Editing a minibinder against an S1 motif protein

The target was an S1 motif domain-containing protein from Actinomycetes, possibly a single domain of the full protein. Its site combined aromatic side chains on strands and helices with loops carrying both positive and negative charges.

Target sequence: MRPWRSVDGQFLYLPAGQDVWDQLRSRLQLGQQLTGTVVWVPNPRATGIGVDVDLPIGGFVDVFQLPHDTTRWPVVGTQMAFYVWWMDDRPQIRLLPADPHYRREDFDEWVLHEDTLAAAAYRAHHGTG

Starting binder, 67 residues: MSIVEIAEMLLEAVENDDFEKIREIMREYSKEIRDDYDLLEIISFYQSKEEAVRDIKEEIAKLKKQQ

Predicted starting complex, target first:
Amino acid sequence: MRPWRSVDGQFLYLPAGQDVWDQLRSRLQLGQQLTGTVVWVPNPRATGIGVDVDLPIGGFVDVFQLPHDTTRWPVVGTQMAFYVWWMDDRPQIRLLPADPHYRREDFDEWVLHEDTLAAAAYRAHHGTG
Amino acid sequence: MSIVEIAEMLLEAVENDDFEKIREIMREYSKEIRDDYDLLEIISFYQSKEEAVRDIKEEIAKLKKQQ
């Protein structure tokens, strides 16, 4: 069953259980590229966006990675590439859009100051430090 | 700025439906917010103002007890 779905007129995130996440998480790597489809964009655009990555665990792009100009956010149905940005004990995959068009306008400067393993992996993979 | 102060700014922005301010706070304080996992989660899956206000207030109370 897909993790992002409509239930009683409300769009919800209903991922597979912790056992499934623990196994999946052990096989995913920070910086790994996934193809996904944008399936949820909030209205109003207060938070990030939901992404279906064809796994029983869903993806999410946090609002602080997305453009300030909300007209640049991808629309529901957009199929695009993402990098695995962050994972923890909660059953969700935090993603970064691979296409710079869908990232915060100051991403190159922001990522230099971002003190996370995800940002370090991104910088090493893309030659920015 | 402390995570409590950031959470209080988020609470006010949510209460006022100031979506541009919510996005600004998340962007400016992304490092601090990521370190408070429960606060990040509340904003990440915000679908109901009533639930978000309640959850942010509970997180603020929890954070103040940890100080």
């Amino acid at each position: 069953m897909r993790p992002w779905r409509s239930v009683d007129g409300q769009f919800l995130y209903l991922p597979a259980g912790q056992d499934v996440w623990d196994q999946l998480r052990s096989r995913l790597q920070l910086g790994q590229q996934l193809t996904g489809t944008v399936v949820w964009v909030p209205n109003p655009r207060a938070t990030g966006i939901g992404v279906d990555v064809d796994l029983p665990i869903g993806g999410f792009v946090d609002v602080f990675q997305l453009p300030h100009d909300t007209t640049r956010w991808p629309v529901v149905g957009t199929q695009m590439a993402f990098y695995v940005w962050w994972m923890d004990d909660r059953p969700q995959i935090r993603l970064l859009p691979a296409d710079p068009h869908y990232r915060r306008e100051d991403f190159d400067e922001w990522v230099l100051h971002e003190d996370t393993l995800a940002a370090a992996a991104y910088r090493a993979h893309h030659g920015t430090g | 700025m402390s995570i409590v102060e950031i959470a209080e700014m988020l609470l006010e922005a949510v209460e006022n439906d100031d979506f541009e301010k919510i996005r600004e706070i998340m962007r400016e304080y992304s490092k601090e917010i990521r370190d408070d996992y429960d606060l990040l989660e509340i904003i990440s899956f915000y679908q109901s103002k009533e639930e978000a206000v309640r959850d942010i207030k509970e997180e603020i109370a929890k954070l103040k007890k940890q100080q």

The binder faced the site with helix 2, helix 3 and the following loop. All structures and binding outcomes here were predicted by computation, and none came from an assay. A script chose the edits, and each design was compared with its parent, the best design up to that point.

1. Tyr46Trp enlarged a binder loop residue that lay against the target's Ala46 and Thr47. Predicted affinity was essentially unchanged, and the parent stayed. Tryptophan touched the same residues, suggesting that its larger ring found little extra surface to cover.

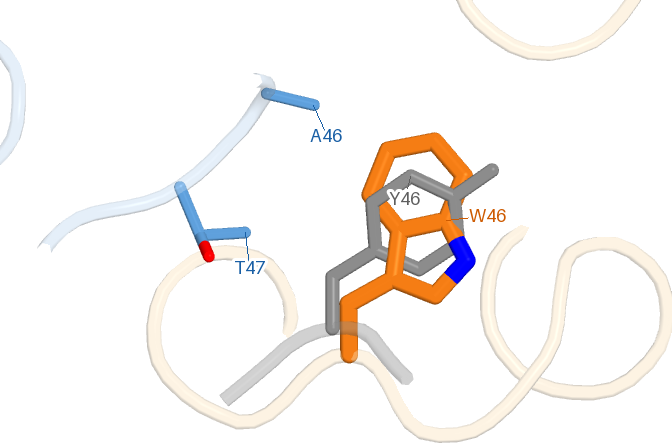
Binder edit Tyr46Trp is shown with the old side chain in gray, the new one in orange, and target Ala46 and Thr47 in blue. The close-ups each come from a single predicted structure, whose polar contacts are dashed; some don't hold up in repeat predictions, and the text doesn't count them.

2. Arg27Tyr replaced a helix 2 arginine that rested on target Phe64 and His68 and hydrogen-bonded to His68 and the Pro67 backbone. Predicted affinity increased, and this design became the parent. Tyrosine kept the packing, reached target Arg104 and bonded to the backbone of Leu66, Pro67 and His68. A neutral ring with a hydroxyl probably suited this spot, where aromatic side chains, backbone groups and a positive charge met.

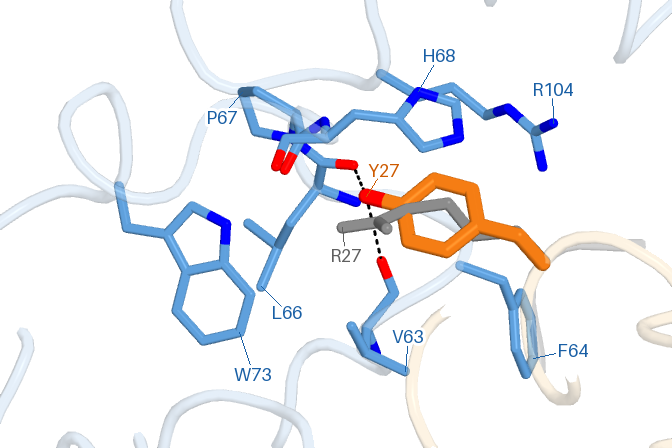
Arg27Tyr is shown with target Phe64, Leu66, Pro67, His68 and Arg104.

3. Tyr27Lys + Phe45Asn + Tyr46Trp changed that tyrosine, a helix 3 phenylalanine nestled among target Trp4, Tyr13, Phe60 and Gln92, and a loop residue now without a steady partner. The design was far less likely to bind, by the model. Lys27 kept only part of the backbone bonding, Asn45 made no lasting contact, and Trp46 touched target Ala46 and Thr47. Since Tyr46Trp alone had appeared harmless, the loss of one or both of the other rings was the likelier cause.

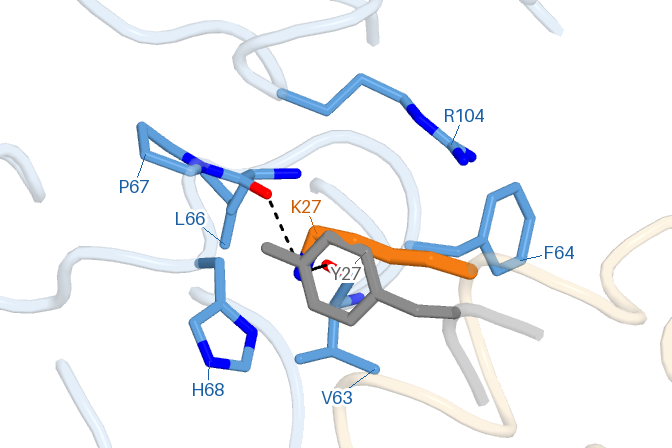
Tyr27Lys appears beside target Phe64, Leu66, His68 and Arg104.

4. Phe19Ile exchanged a helix 2 ring lying on target Pro44 for a branched aliphatic side chain. The edit was predicted to be harmful. Isoleucine touched target Pro44 and Ala46, but binder Tyr37 and Leu40 lost contact with target Trp86. Aromatic faces often stack well on proline, and isoleucine may have fitted less closely.

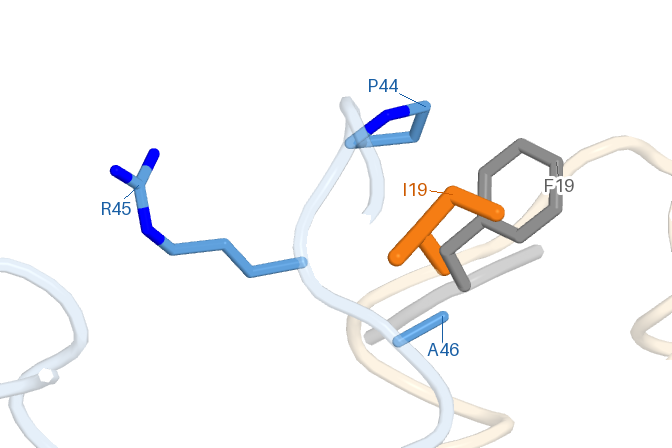
Phe19Ile is drawn with target Pro44, Arg45 and Ala46.

5. Phe19Asp put a carboxylate in place of the same ring on target Pro44. Predicted affinity decreased sharply. Aspartate still reached the proline, while helix 3 lost polar links to target Arg90 and Arg94. The larger penalty than with isoleucine suggested that position 19 needed nonpolar surface, since a charged group is costly to withdraw from water.

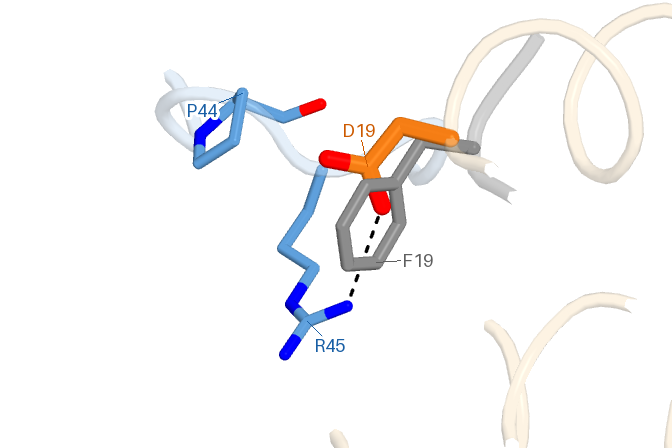
Phe19Asp is shown next to target Pro44 and Arg45.

6. Ile22Asn altered a helix 2 residue with no stable target contact. By the model, binding became less likely. Asparagine only grazed target Ala46, and binder Leu40 lost its contact with target Trp86. The contacts did not clearly explain the result, though isoleucine may have supported the binder's own fold.

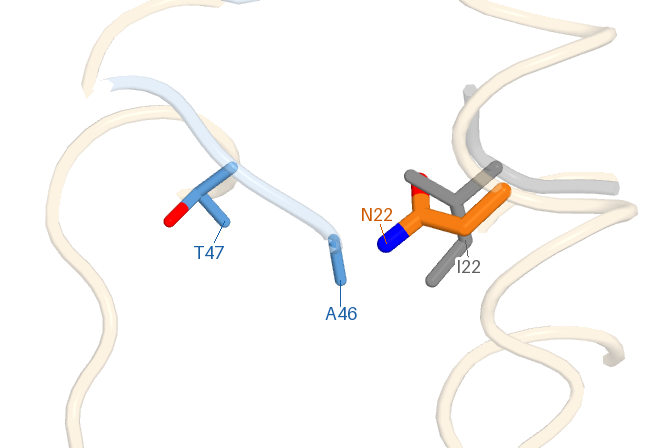
Ile22Asn appears with target Ala46 and Thr47.

7. Ser44Trp enlarged a helix 3 serine that touched target Phe60 and hydrogen-bonded to Arg94. Predicted affinity decreased. Tryptophan lay against target Thr47 and Phe60 and bonded to Asp62, but the Arg94 bond disappeared, as did binder Tyr27's bonds to the Leu66 and His68 backbone. Bulk here may have disturbed the seating of the neighbouring helix.

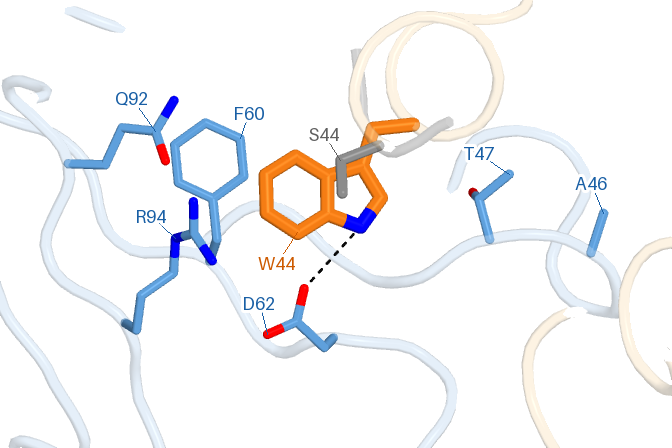
Ser44Trp is drawn among target Thr47, Phe60, Asp62 and Arg94.

8. Arg34Tyr + Tyr46Trp + Gln47Glu replaced a helix 2 arginine that paired with target Glu114 and touched Thr116, the unengaged loop tyrosine, and a glutamine brushing target Phe11 and Leu12. The combination was predicted to be very harmful. The binder shifted, with Tyr34 meeting target Asp62 and Phe64, Trp46 meeting Pro44, and Glu47 skimming Phe11. Losing the salt bridge plausibly contributed, although its effect was not isolated.

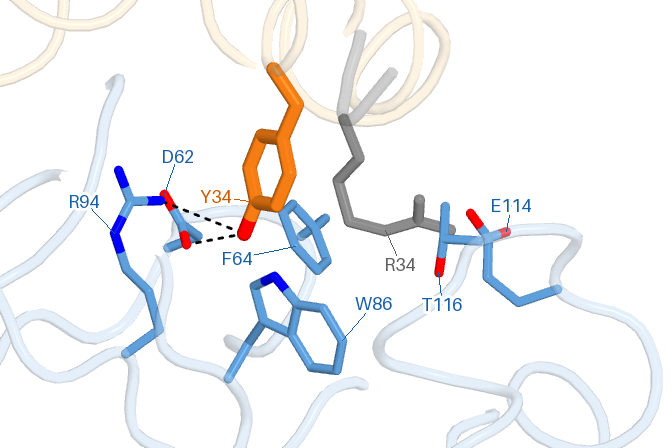
Arg34Tyr is shown with target Asp62, Phe64, Glu114 and Thr116.

9. Tyr37Pro removed a helix 3 tyrosine that contacted target Trp86, Asp88 and Arg90, with hydrogen bonds to Arg90 and Gln92. The design was more likely to bind, by the model, and became the parent. Proline touched only Arg90, so the contacts did not explain the gain. Its rigid ring may have steadied the beginning of the helix, a place where proline is often well tolerated.

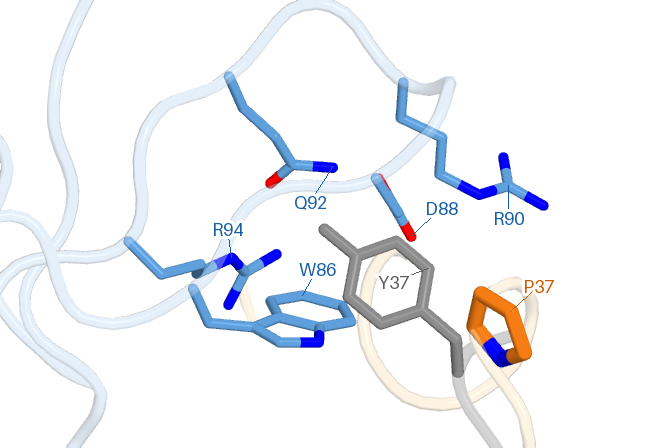
Tyr37Pro appears beside target Trp86, Asp88, Arg90 and Gln92.

10. Ile22Met + Arg23Asn + Ser30Met changed helix 2. Ile22 had grazed target Thr47, Arg23 had bonded to the target's Arg45 backbone and touched Ala46, Val63 and Thr70, and Ser30 had rested on target Phe64. A large decrease in predicted affinity followed. Met22 still grazed Thr47, Asn23 kept all but the Thr70 contact, and Met30 added target Trp110 and Glu114. Binder Ser44 lost a backbone bond to Thr47, but the contacts offered no clear cause.

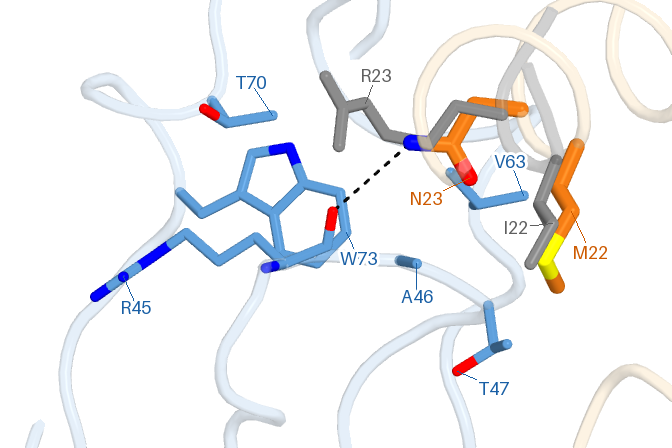
Arg23Asn and Ile22Met are drawn with target Arg45, Ala46, Thr47, Val63 and Thr70.

11. Arg34Tyr + Asp38Phe + Ile43Val replaced residues that formed salt bridges with target Glu114 and Arg90 and leaned on Thr47, respectively. The model made this design much less likely to bind. Tyr34 bonded to target Asp62 and Trp85 amid aromatic side chains, Phe38 found no steady partner, and Val43 scarcely reached Thr47. The new packing apparently could not repay the lost charge pairs and looser fit.

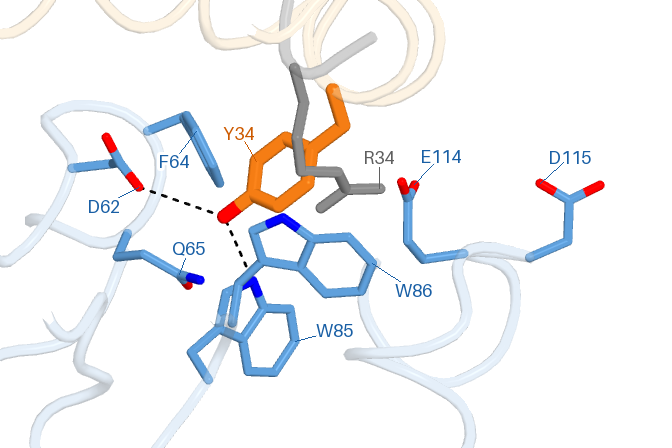
Arg34Tyr is shown among target Asp62, Phe64, Trp85, Trp86 and Glu114.

12. Arg23Asn + Ser30His + Glu41Asp changed the arginine bonded to the target's Arg45 backbone, the serine on target Phe64, and a helix 3 glutamate paired with target Arg90. Together they were predicted to be helpful, and all were carried into the new parent. Asn23 bonded to the backbone of target Arg45 and Thr47. His30 lay against target Phe64 and Trp110 and bonded to Glu114, while Asp41 paired with target Arg90 and Arg94 and bonded to Gln92. Better polar matching probably helped, but no single edit could be credited, and Arg23Asn had also been part of design 10.

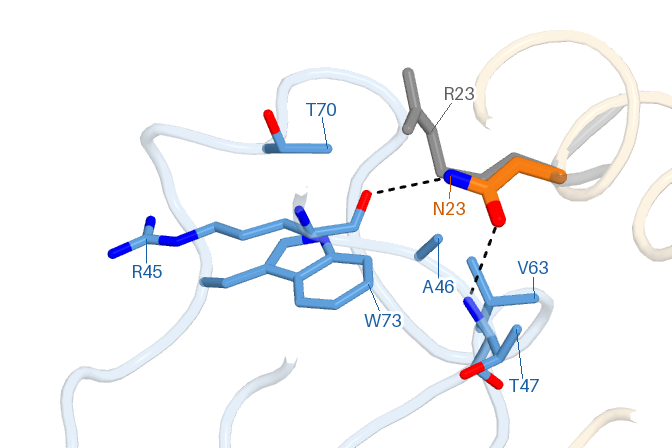
Arg23Asn appears with target Arg45, Ala46, Thr47 and Val63.

13. Lys31Asn + Arg34Asn + Ser44Asp altered a lysine skimming target residues 113 to 115, the arginine paired with target Glu114, and the serine bonded to target Arg94. Predicted affinity fell steeply. Asn31 bonded to Glu114, Asn34 had no lasting contact, and Asp44 sat on target Phe60 close to Asp62. Repulsion between these aspartates and loss of the salt bridge were both plausible causes.

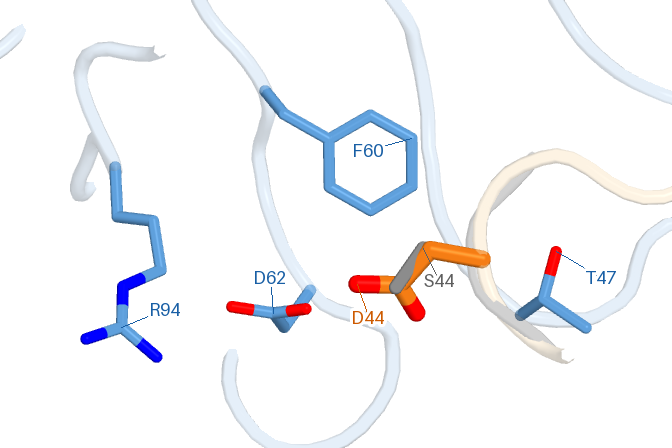
Ser44Asp is drawn beside target Phe60, Asp62 and Arg94.

14. Asn23Lys + Asp41Arg + Phe45Tyr changed the asparagine bonded to the target's Arg45 and Thr47 backbone, the aspartate paired with target Arg90 and Arg94, and the ring against target Trp4, Tyr13 and Phe60. The set was predicted to be strongly harmful. Lys23 retained only target Val63, Arg41 brought positive charge near Arg90, and Tyr45 no longer reached Tyr13. Charge reversal was a likely contributor, though every edited position lost interactions.

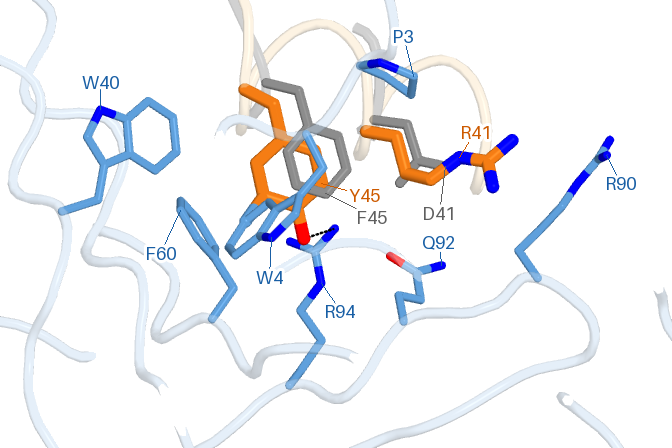
Phe45Tyr and Asp41Arg are shown with target Trp4, Phe60, Arg90 and Arg94.

15. Asn23Ile + His30Arg + Gln47Asn replaced the same asparagine, the histidine bonded to target Glu114, and a loop glutamine that bonded to the target's Phe11 backbone and touched Trp40. Binding became far less likely, by the model. The binder could not be placed reliably, so its new contacts were unknown. One possible factor was that an isoleucine side chain cannot form hydrogen bonds.

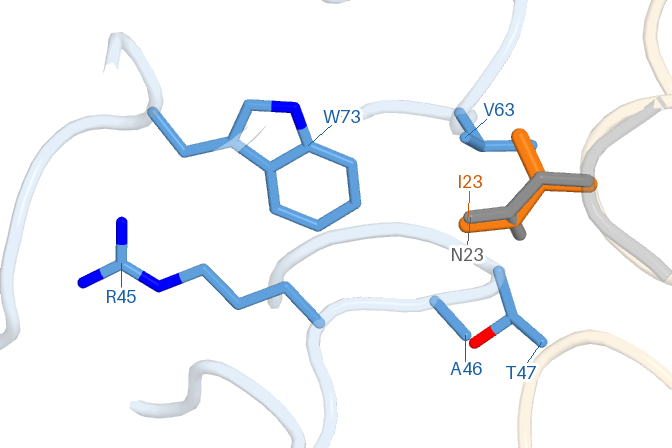
Asn23Ile is overlaid on the parent's pose, with target Arg45, Ala46, Thr47 and Val63.

16. Asn23Asp + Lys31Ser + Leu40Met changed the backbone-binding asparagine, the lysine near target Glu114, and a helix 3 leucine resting on target Trp86 and Arg94. Predicted affinity decreased greatly. Ser31 bonded to Glu114, but Asp23 and Met40 made only glancing contacts. Aspartate lacks asparagine's hydrogen-bond donor, and flexible methionine may have filled the leucine's place poorly, so either could have mattered.

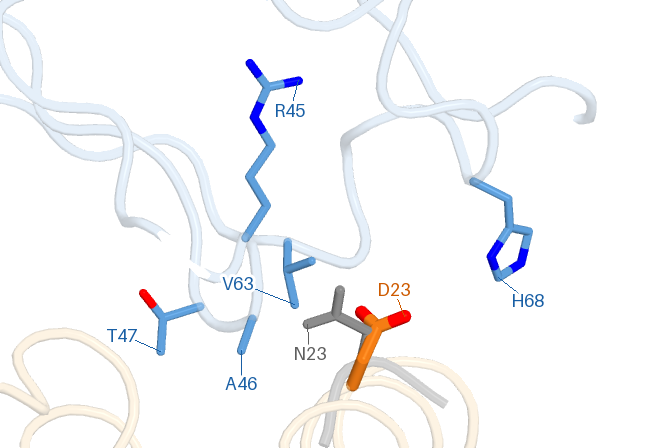
Asn23Asp appears beside target Arg45, Ala46, Thr47, Val63 and His68.

17. Asn23Arg + Pro37Ile + Ser48Asp replaced that asparagine again, the proline on target Arg90, and a loop serine with no steady partner. The design was less likely to bind, by the model. Arg23 regained target Thr70 but lacked the Thr47 bond, Ile37 touched target Trp86 and Arg90, and Asp48 stayed unengaged. Losing that bond or proline's rigidity may have outweighed the added packing.

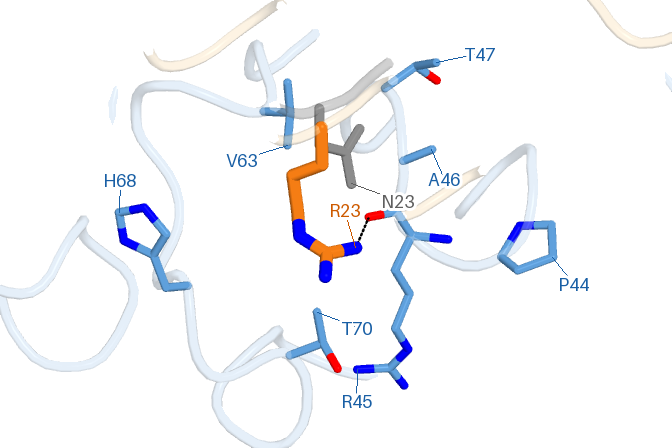
Asn23Arg is drawn with target Arg45, Ala46, Thr47, Val63 and Thr70.

18. Tyr27Asn shortened the residue that lay against target Val63, Phe64, His68 and Arg104 and bonded to the backbone of Val63, Leu66 and His68. This single edit was predicted to be very harmful. Asn27 touched only Phe64, and binder Asn23 lost its hold on target Thr47 and Val63. As with arginine and lysine here, polarity alone seemed a poor substitute for a ring holding a hydroxyl near the backbone.

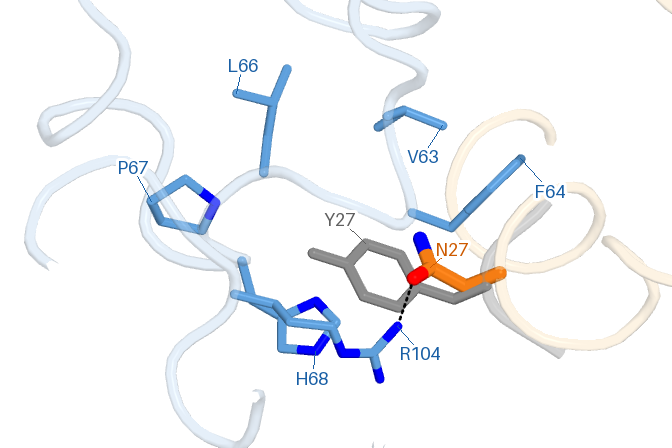
Tyr27Asn is shown among target Val63, Phe64, Leu66, His68 and Arg104.

19. Phe19Asp was applied to the current parent, whose ring covered target Pro44 and Ala46. Predicted affinity again dropped sharply. Aspartate touched target Arg45 and Ala46 but left Pro44, and binder Asn23 and Tyr27 both lost bonds to the target backbone. The ring therefore seemed to help seat helix 2.

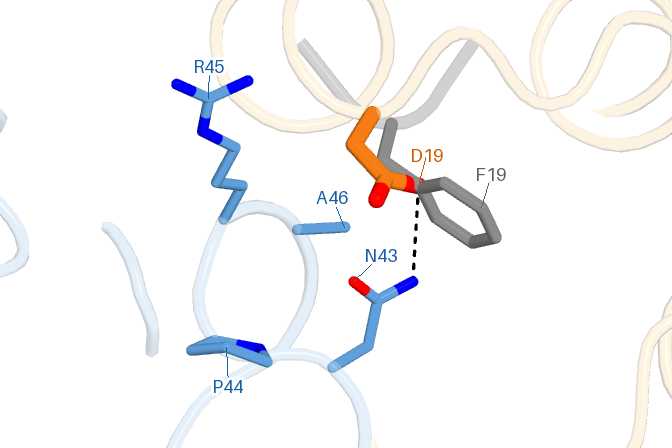
Phe19Asp appears with target Asn43, Pro44, Arg45 and Ala46.

The best design overall was design 12, carrying Arg23Asn + Arg27Tyr + Ser30His + Tyr37Pro + Glu41Asp relative to the start. Its predicted affinity was far higher than the starting binder's, and its interface was modelled with confidence.

Final sequence: MSIVEIAEMLLEAVENDDFEKINEIMYEYHKEIRDDPDLLDIISFYQSKEEAVRDIKEEIAKLKKQQ

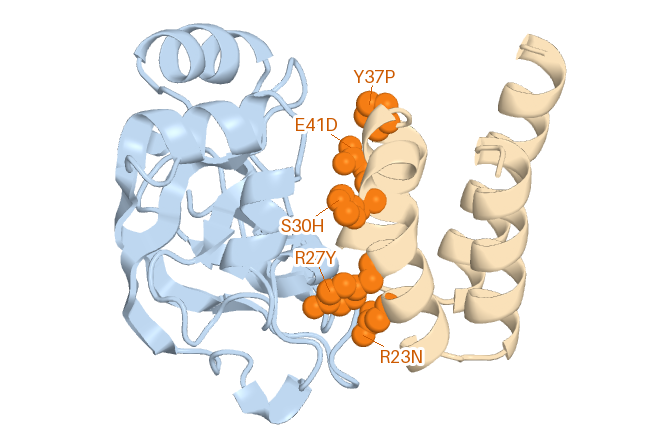
The whole final complex is shown with the target in pale blue, the binder in pale orange, and side chains that differ from the start as orange spheres.

On binder helix 2, the predictions favored phenylalanine at 19 against target Pro44, and tyrosine at 27 to cover target Phe64 and bond to the nearby backbone. Single edits supported both choices. They also favored asparagine at 23 for the backbone of target Arg45 and Thr47, histidine at 30 for target Trp110 and Glu114, and, on helix 3, aspartate at 41 for target Arg90 and Arg94, although these gained only as a set.

Elsewhere on helix 3, the predictions preferred proline at 37 and a small, neutral serine at 44. Combined edits gave less direct support for keeping binder Arg34 paired with target Glu114, Leu40 on target Trp86, and Phe45 among target Trp4, Tyr13 and Phe60. The changes to avoid, by the model, were losing the rings at 19 or 27, trading Ile22 for asparagine, adding bulk at 44, and probably placing like charges beside target Asp62 or Arg90.